# Nanobody variants against a Bacteroidota plasmid stabilization protein

The target is a plasmid stabilization protein from Bacteroidota. The site is mostly helical surface, with an adjoining strand and the N-terminal loop.

Target sequence: MENIYKIIWSDEALFNLKSIIEYLENRWTEREIKKFVFLLDNQLRLIQINPLLFPISKISTGLRNSVLTKQVSIYYRIFENEIHLITLFDNRQNPKKLKNK

Starting nanobody: QVQLVETGGGLVQPGGSLRLSCTASGFTFNRYTSNWVRQAPGKGLEWLSSIGDDGEFTLYADSVKGRFTISRDNAKNTLYLQMNSLQPDDTAVYFCAKYVQRIISNLESYWGQGTQVTVSS

Predicted structure:
């Protein structure tokens, strides 16, 4: 069984992931960090298995929004056999910031 | 070499129960999230459930929540799926899967060969 969709991380998504992990390391227990990693890995698997599972955002053509936690959403696009992770978005921000991504 | 072997499938009547097992070797099983996924005839892959490396966290798809229970025994390198109240819609090949994700690199996935579950009178 092959995985036909590859996940491609943008620089912004990687930076935001590092920032989230550092925040959790400074404020929370090892258990809460493990929970976040478990949730993130699971959500990435869901997207990889069925890229159409999560809704299209009206902010920009083809952009999809997968809500991970109250504070974090995964925004991604599908291109051929790739899933492009555009950002890990702080849900408290105005999503129109994603307009040209 | 990573190896995942599913067993426990078979023919069962509607309303029945089955317990699937997946035996893992070739990697440190207790360091990875483990998953059950199924594929019904002519359909795509459907994620069913995930369990964290030490069993503390679980997640279920809505289609199986309340009927299926994921568990693991790290001492035996074995993943389980208890399936109750089976219906014909549950007919599928069931796979256990291990995903390897490095936070900044490409994902790798490993799957077993699958075990057939058939729910029919």
């Amino acid at each position: 069984m092959e995985n036909i969709y590859k996940i491609i991380w943008s620089d912004e998504a990687l930076f935001n992931l590092k920032s989230i992990i550092e925040y959790l390391e400074n404020r929370w227990t090892e258990r809460e960090i493990k929970k976040f990693v478990f949730l993130l890995d699971n959500q990435l698997r869901l997207i990889q298995i069925n890229p159409l599972l999560f809704p299209i955002s009206k902010i920009s053509t083809g952009l999809r929004n997968s809500v991970l936690t109250k504070q974090v959403s995964i925004y991604y696009r599908i291109f051929e056999n790739e899933i492009h992770l555009i950002t890990l978005f702080d849900n408290r921000q105005n999503p129109k910031k994603l307009k040209n991504k | 070499q990573v190896q995942l072997v599913e067993t426990g499938g078979g023919l069962v009547q509607p309303g029945g129960s089955l317990r699937l097992s997946c035996t893992a070797s070739g990697f440190t099983f207790n360091r990875y999230t483990s998953n059950w996924v199924r594929q019904a005839p002519g359909k795509g892959l459907e994620w069913l459930s995930s369990i964290g490396d030490d069993g503390e966290f679980t997640l279920y798809a809505d289609s199986v929540k309340g009927r299926f229970t994921i568990s693991r025994d790290n001492a035996k390198n074995t993943l389980y799926l208890q399936m109750n109240s089976l219906q014909p819609d549950d007919t599928a090949v069931y796979f256990c899967a291990k995903y390897v994700q490095r936070i900044i690199s490409n994902l790798e996935s490993y799957w077993g060969q699958g075990t057939q579950v058939t729910v029919s009178s």

The structures are models, and every effect on binding is a computed judgment of the interface, not a measurement. Numbering is sequential along each chain and follows no antibody scheme.

At the start, the binder's CDR2 covers target F38 and pairs acidic side chains with target R31 and K34. CDR3 reaches target L14, L17 and R45, while the framework meets target M1 and L46. Each round makes substitutions in the best binder so far, the baseline, and is compared with it.

## Round 1

G to W at position 52 and N to L at position 106 have a strongly negative predicted effect. In the baseline, G52 grazes target F38 and N106 grazes target I7. The variant cannot be placed reliably, so crowding by the tryptophan is only a guess.

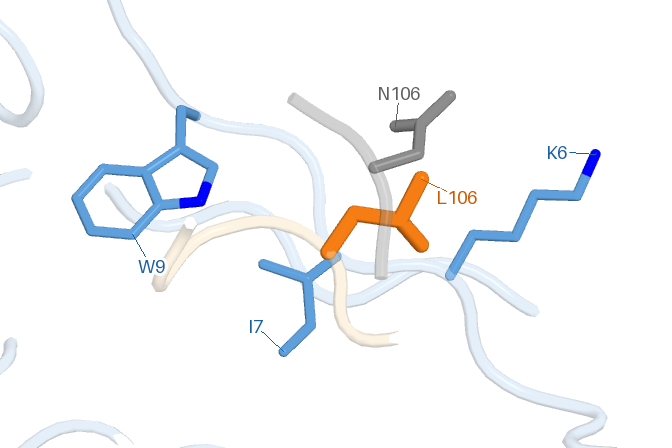
N to L at position 106, overlaid on the earlier pose, with the old side chain gray, the new one orange and target K6, I7 and W9 blue. Here and below, any dashes link polar atoms that lie close in one sampled model; a bond that most other predictions lack is treated as absent in the text.

## Round 2

I to L at position 104 and L to P at position 107 leave predicted binding about the same. Either isomer at 104 rests on target L14. Proline gives up leucine's contact with target R45 and only brushes target Q48, and binder T33 loses its packing against target F38. The baseline stays.

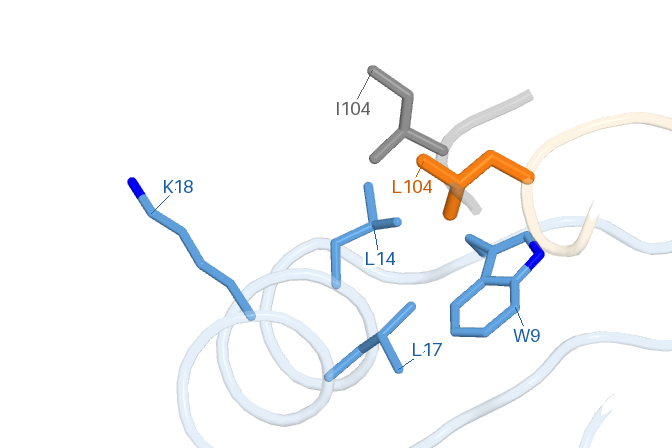
I to L at position 104, beside target W9, L14, L17 and K18.

## Round 3

With R to G at position 102 and L to P at position 107, the nanobody is predicted to bind more tightly, and both carry forward. R102 has no steady partner, whereas glycine sits lightly against target D41, which binder I103 now also contacts. This time proline lies against target R45. Binder T33 and S50 ease off target F38. Perhaps glycine's flexibility lets CDR3 settle around the rigid proline.

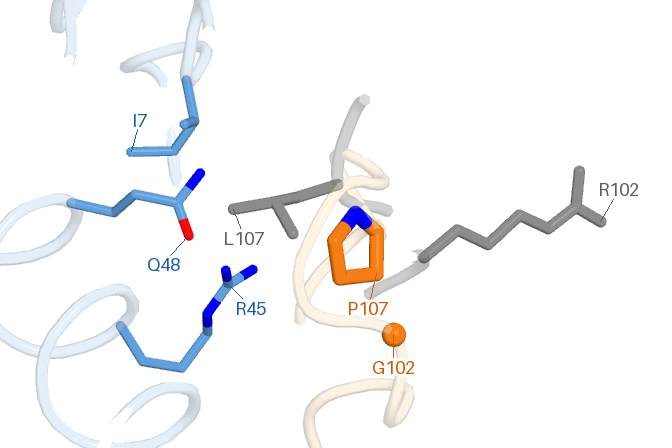
L to P at position 107 and R to G at position 102, with target I7, R45 and Q48.

## Round 4

I to V at position 103 with P to L at position 107 is computed to be unfavorable. I103 nestles among target W9, V37, L40 and D41, but the shorter valine holds none of them. Leucine only skims target R45 and Q48. Binder I104 and N106 also lose packing with target L17 and I7 respectively, suggesting that the whole loop loosens.

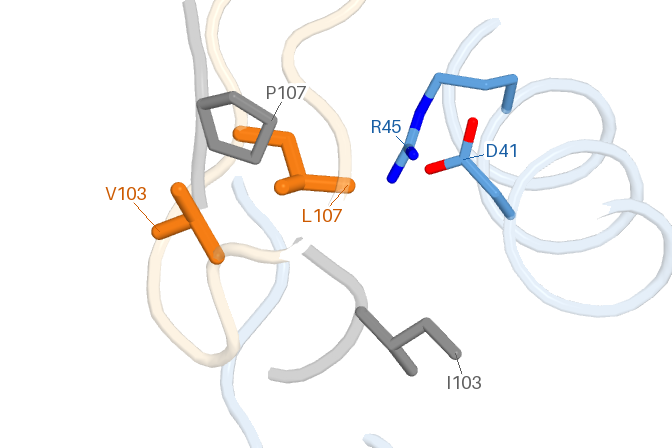
I to V at position 103 and P to L at position 107, with the old binder overlaid on the new pose near target D41 and R45.

## Round 5

The predicted effect of S to Q at position 50 and Y to F at position 99 is neutral. Glutamine keeps serine's hydrogen bond to target N42, adds one to the backbone of target F38, and lies against both. Phenylalanine retains target R45 and adds I49, while binder I103 loses target D41. The added contacts bring no computed gain, so the baseline stands.

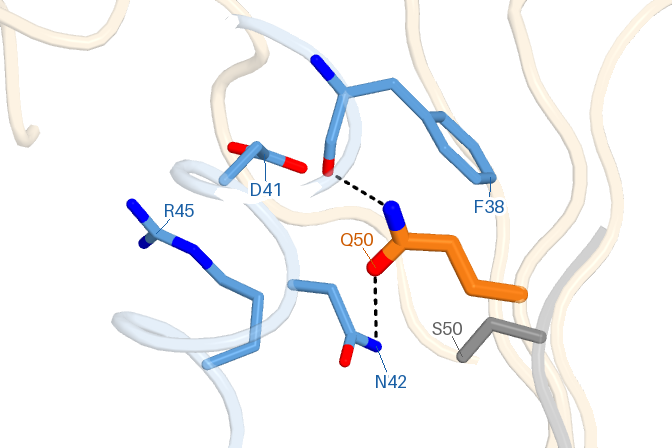
S to Q at position 50, facing target F38, D41, N42 and R45.

## Round 6

After E to N at position 56 and F to L at position 57, the nanobody is predicted to bind more weakly. E56 forms a salt bridge with target R31, and F57 spreads across target R31, K34, K35 and F38. Losing the charge or the ring could matter, but the new pose is too uncertain to tell.

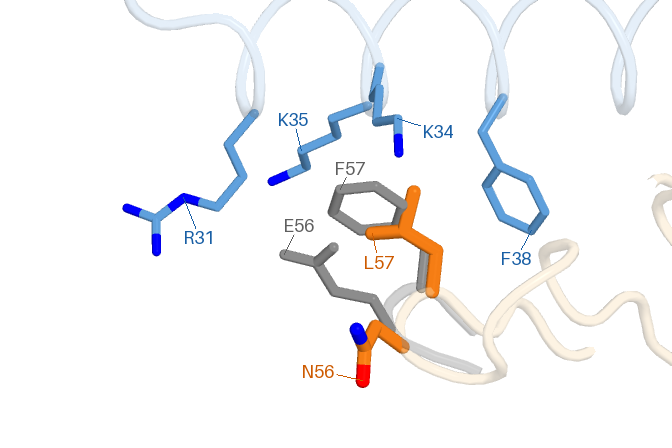
F to L at position 57 and E to N at position 56, with target R31, K34, K35 and F38.

## Round 7

G to F at position 52, F to V at position 57 and S to N at position 105 are computed to be highly unfavorable. They remove the F57 ring and enlarge residues lying close to target F38 and R45. No dependable pose emerges, as in round 1, which also puts an aromatic at 52.

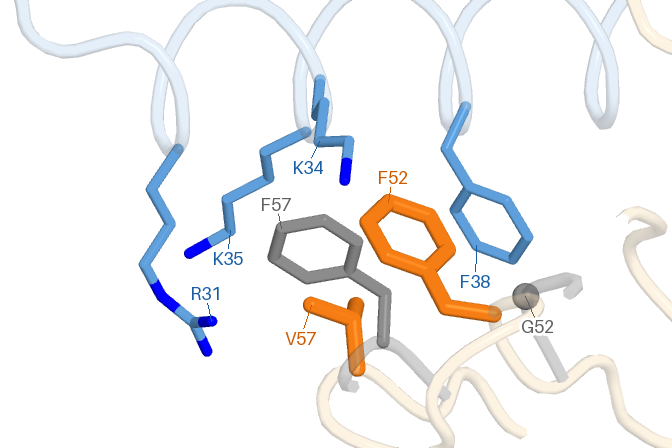
F to V at position 57 and G to F at position 52, with target R31, K34, K35 and F38.

## Round 8

T to I at position 33 and N to D at position 106 have a positive predicted effect and enter the baseline. Threonine only brushes target F38, while the larger isoleucine presses against target F38 and D41. Aspartate keeps the hydrogen bond to the backbone of target I7, trading packing there for a hydrogen bond to target Q48. The backbone of binder G102 also bonds to target D41. Either substitution could be responsible.

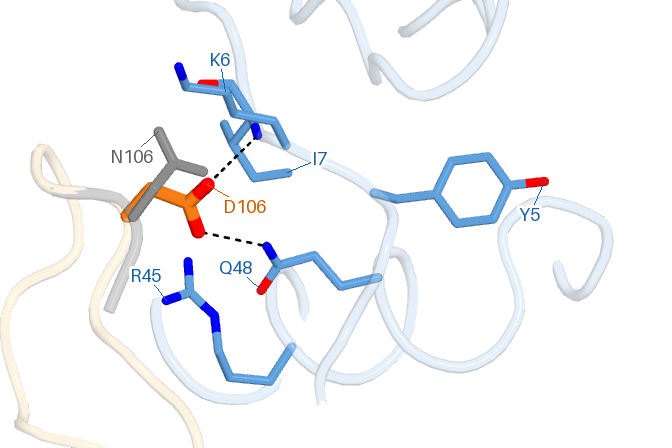
N to D at position 106, among target Y5, K6, I7, R45 and Q48.

## Round 9

For I to S at position 51 and E to Y at position 56, the predicted effect is negative. Position 51 hardly meets target F38 either way. Tyrosine leans on target R31 but cannot replace glutamate's salt bridge, here with target K34. That loss may be the cost, though serine could also disturb the nanobody's own packing.

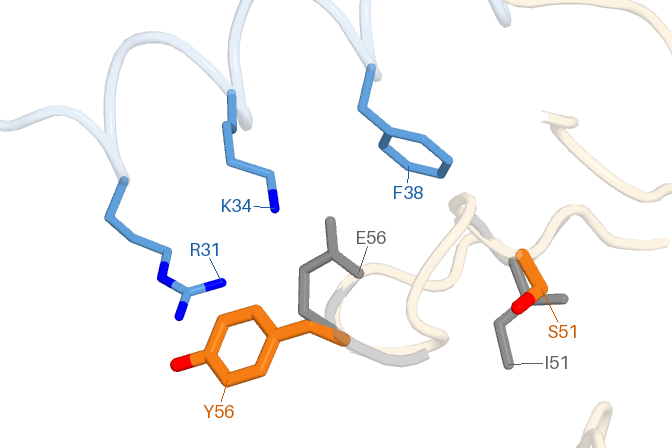
E to Y at position 56 and I to S at position 51, near target R31, K34 and F38.

## Round 10

G to N at position 52, V to E at position 100 and D to N at position 106 are computed to be favorable, and all are kept. N52 turns a glancing contact with target F38 into packing, joined by binder S50, so a modest side chain seems to fit here. V100 grazes target D41, while E100 has no steady partner. N106 regains packing with target I7 and keeps both hydrogen bonds.

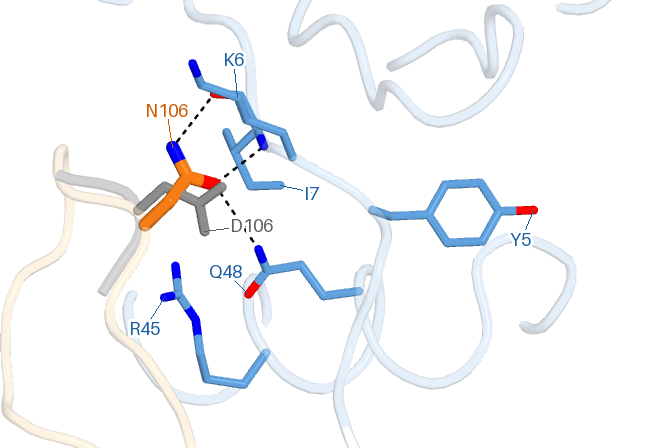
D to N at position 106, among target Y5, K6, I7, R45 and Q48.

## Round 11

F to D at position 57 and I to L at position 104 make little predicted difference and are not retained. Aspartate still contacts target K35 and F38 and forms a salt bridge with target R31, which may compensate for the missing ring. Position 104 shifts from target L14 and L17 to W9, while binder I103 picks up target L17.

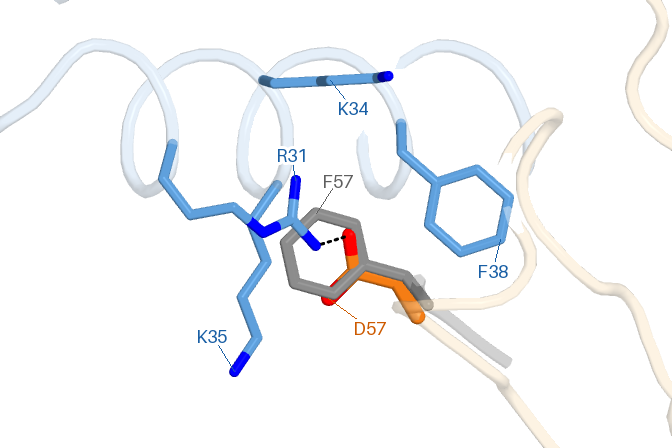
F to D at position 57, against target R31, K34, K35 and F38.

## Round 12

Predicted binding is essentially unchanged by Y to F at position 99 and I to V at position 104, so the baseline holds. Phenylalanine again adds target I49 to R45. Valine scarcely reaches target L14 and L17, where isoleucine sits snugly. The effects may cancel, or both may be small.

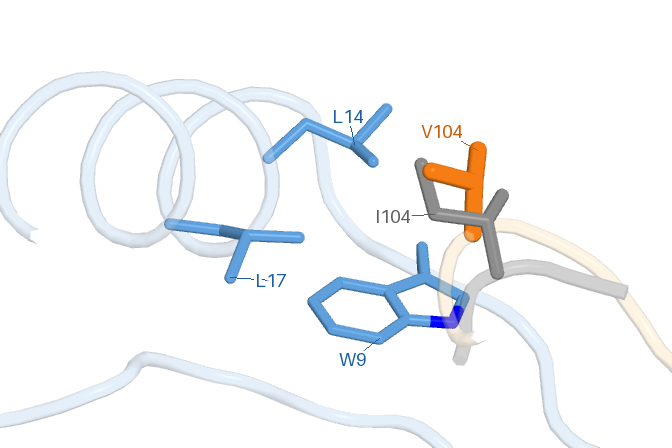
I to V at position 104, beside target W9, L14 and L17.

## Round 13

With I to T at position 33 and S to D at position 105, the variant is predicted to bind more tightly and becomes the baseline. Threonine gives up packing with target F38 and D41, and aspartate loses serine's faint contact with target R45, so direct contacts do not explain the gain. Elsewhere, binder D53 regains a salt bridge with target K34 and the binder's I103 backbone bonds to target R45, while its G102 backbone releases target D41.

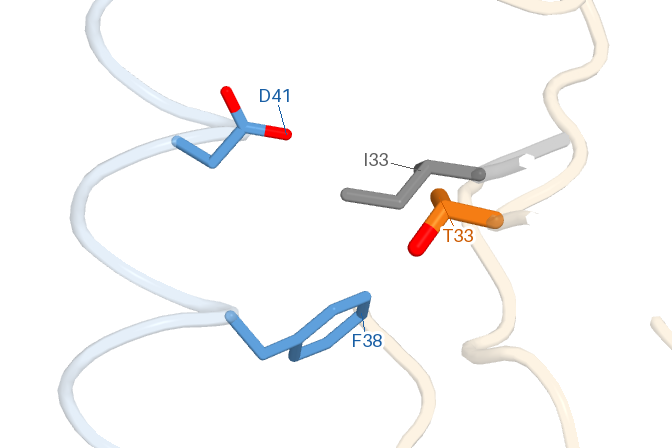
I to T at position 33, near target F38 and D41.

## Round 14

I to V at position 103 and S to T at position 109 are computed to be neutral and are not kept. Valine loses isoleucine's packing with target L40 and D41 and its backbone bond to target R45. Position 109 drifts from the target's N-terminus. New backbone bonds from binder G102 and I104 to target D41 and W9 may compensate.

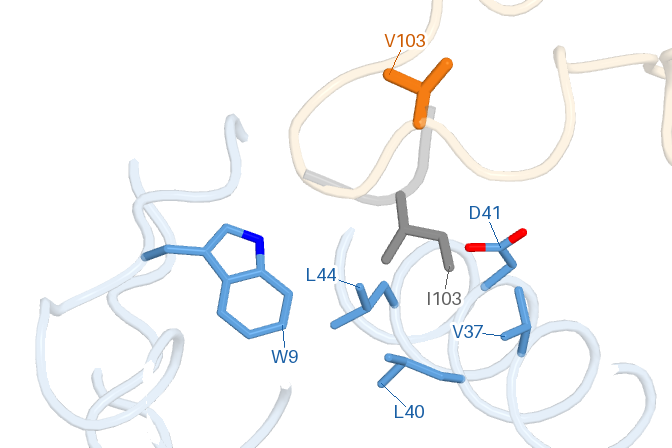
I to V at position 103, among target W9, V37, L40, D41 and L44.

## Round 15

E to D at position 56 and P to Y at position 107 give a large negative predicted effect. Aspartate keeps the salt bridge to target R31 and adds one to K34. Tyrosine merely skims target R45, where proline sits closely, and binder I103 loses its backbone bond to that arginine. The contacts point toward position 107 without proving it.

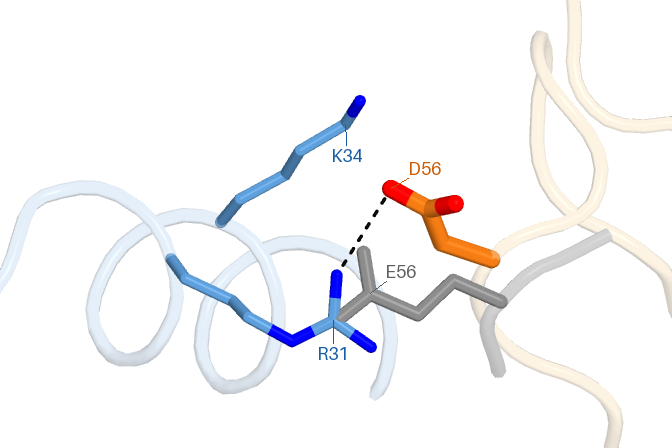
E to D at position 56, with target R31 and K34.

## Round 16

Pairing E to D at position 56 with P to T at position 107 is computed to be very unfavorable. Aspartate bridges to target K34 instead of R31, and threonine finds no steady partner. Binder I103 lets go of target D41 and R45. Proline may be shaping CDR3, although both this variant and the previous one also carry D56.

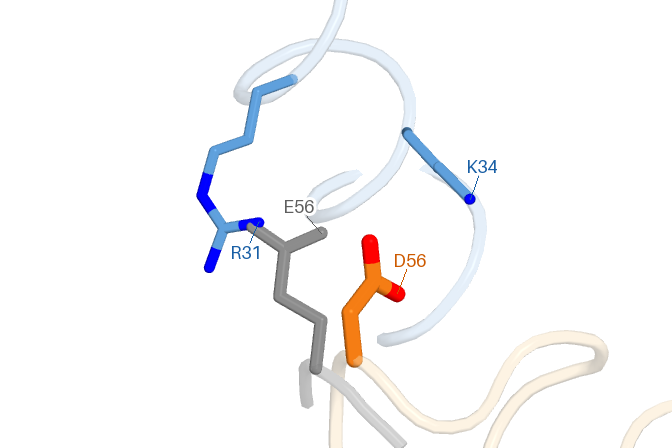
E to D at position 56, alongside target R31 and K34.

## Round 17

With F to L at position 57 and N to D at position 106, the nanobody is predicted to bind far more weakly. Leucine keeps target K35 and F38 but loses R31 and K34. Aspartate retains only target K6, without the hydrogen bonds to target I7 and Q48, and binder I103 releases target R45. D106 makes those bonds in round 8, so its behavior appears to depend on context.

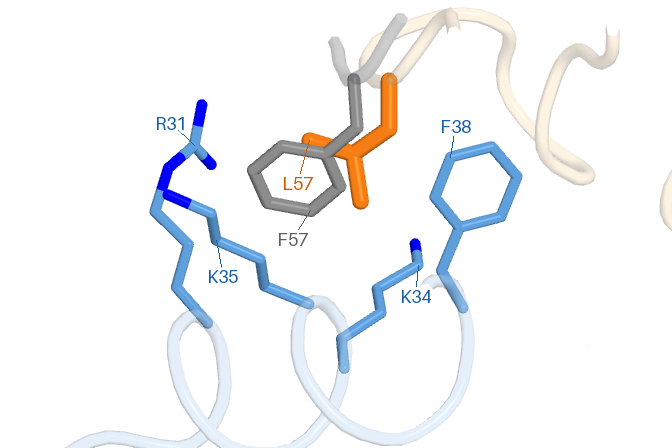
F to L at position 57, against target R31, K34, K35 and F38.

## Round 18

N to Q at position 35 and I to A at position 51 have no clear predicted effect, and the baseline stays. Glutamine extends a light contact with target N42 to R45, L46 and I49, while alanine, like isoleucine, grazes target F38. Binder I103 loses its contacts, but the backbone bonds seen in round 14 reappear, perhaps offsetting that.

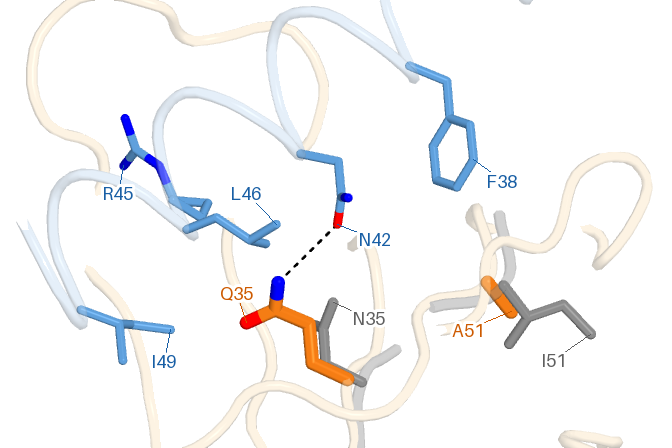
N to Q at position 35 and I to A at position 51, with target F38, N42, R45, L46 and I49.

## What the predictions favor

The best design comes from round 13 and is predicted to bind far more tightly than the start. It differs by N52, E100, G102, D105 and P107.

Final sequence: QVQLVETGGGLVQPGGSLRLSCTASGFTFNRYTSNWVRQAPGKGLEWLSSINDDGEFTLYADSVKGRFTISRDNAKNTLYLQMNSLQPDDTAVYFCAKYEQGIIDNPESYWGQGTQVTVSS

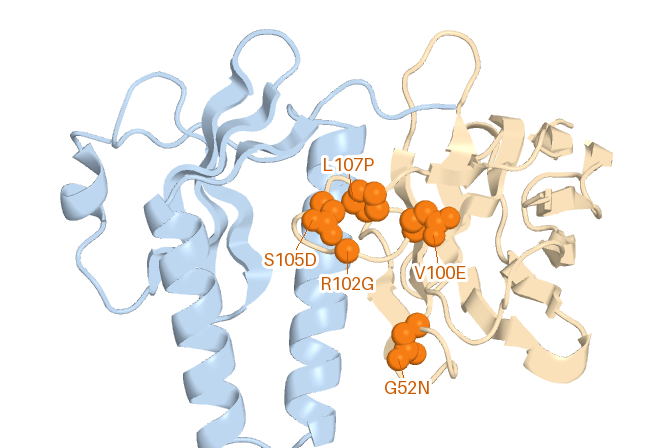
The final complex, target pale blue and binder pale orange, with side chains that differ from the start as orange spheres.

Every substitution comes with others, so individual preferences are inferences. In CDR2, the predictions favor acidic D53, D54 and E56 opposite target R31 and K34, with binder S50, N52, F57 and L59 around target F38. At 57, phenylalanine suits this surface and aspartate appears tolerated.

In CDR3, they favor glycine at 102 and proline at 107, with binder P107 and Y99 against target R45. Aliphatic side chains at 103 and 104 meet target W9, L14, L17 and L40, with some latitude in size, and asparagine at 106 hydrogen-bonds to the target's I7 backbone and Q48. Hydrophobic framework residues L45, W47, F95 and W111 cover target M1, L46 and I49.

The predictions argue against aromatics at 52, leucine or valine at 57, and replacing E56 or P107.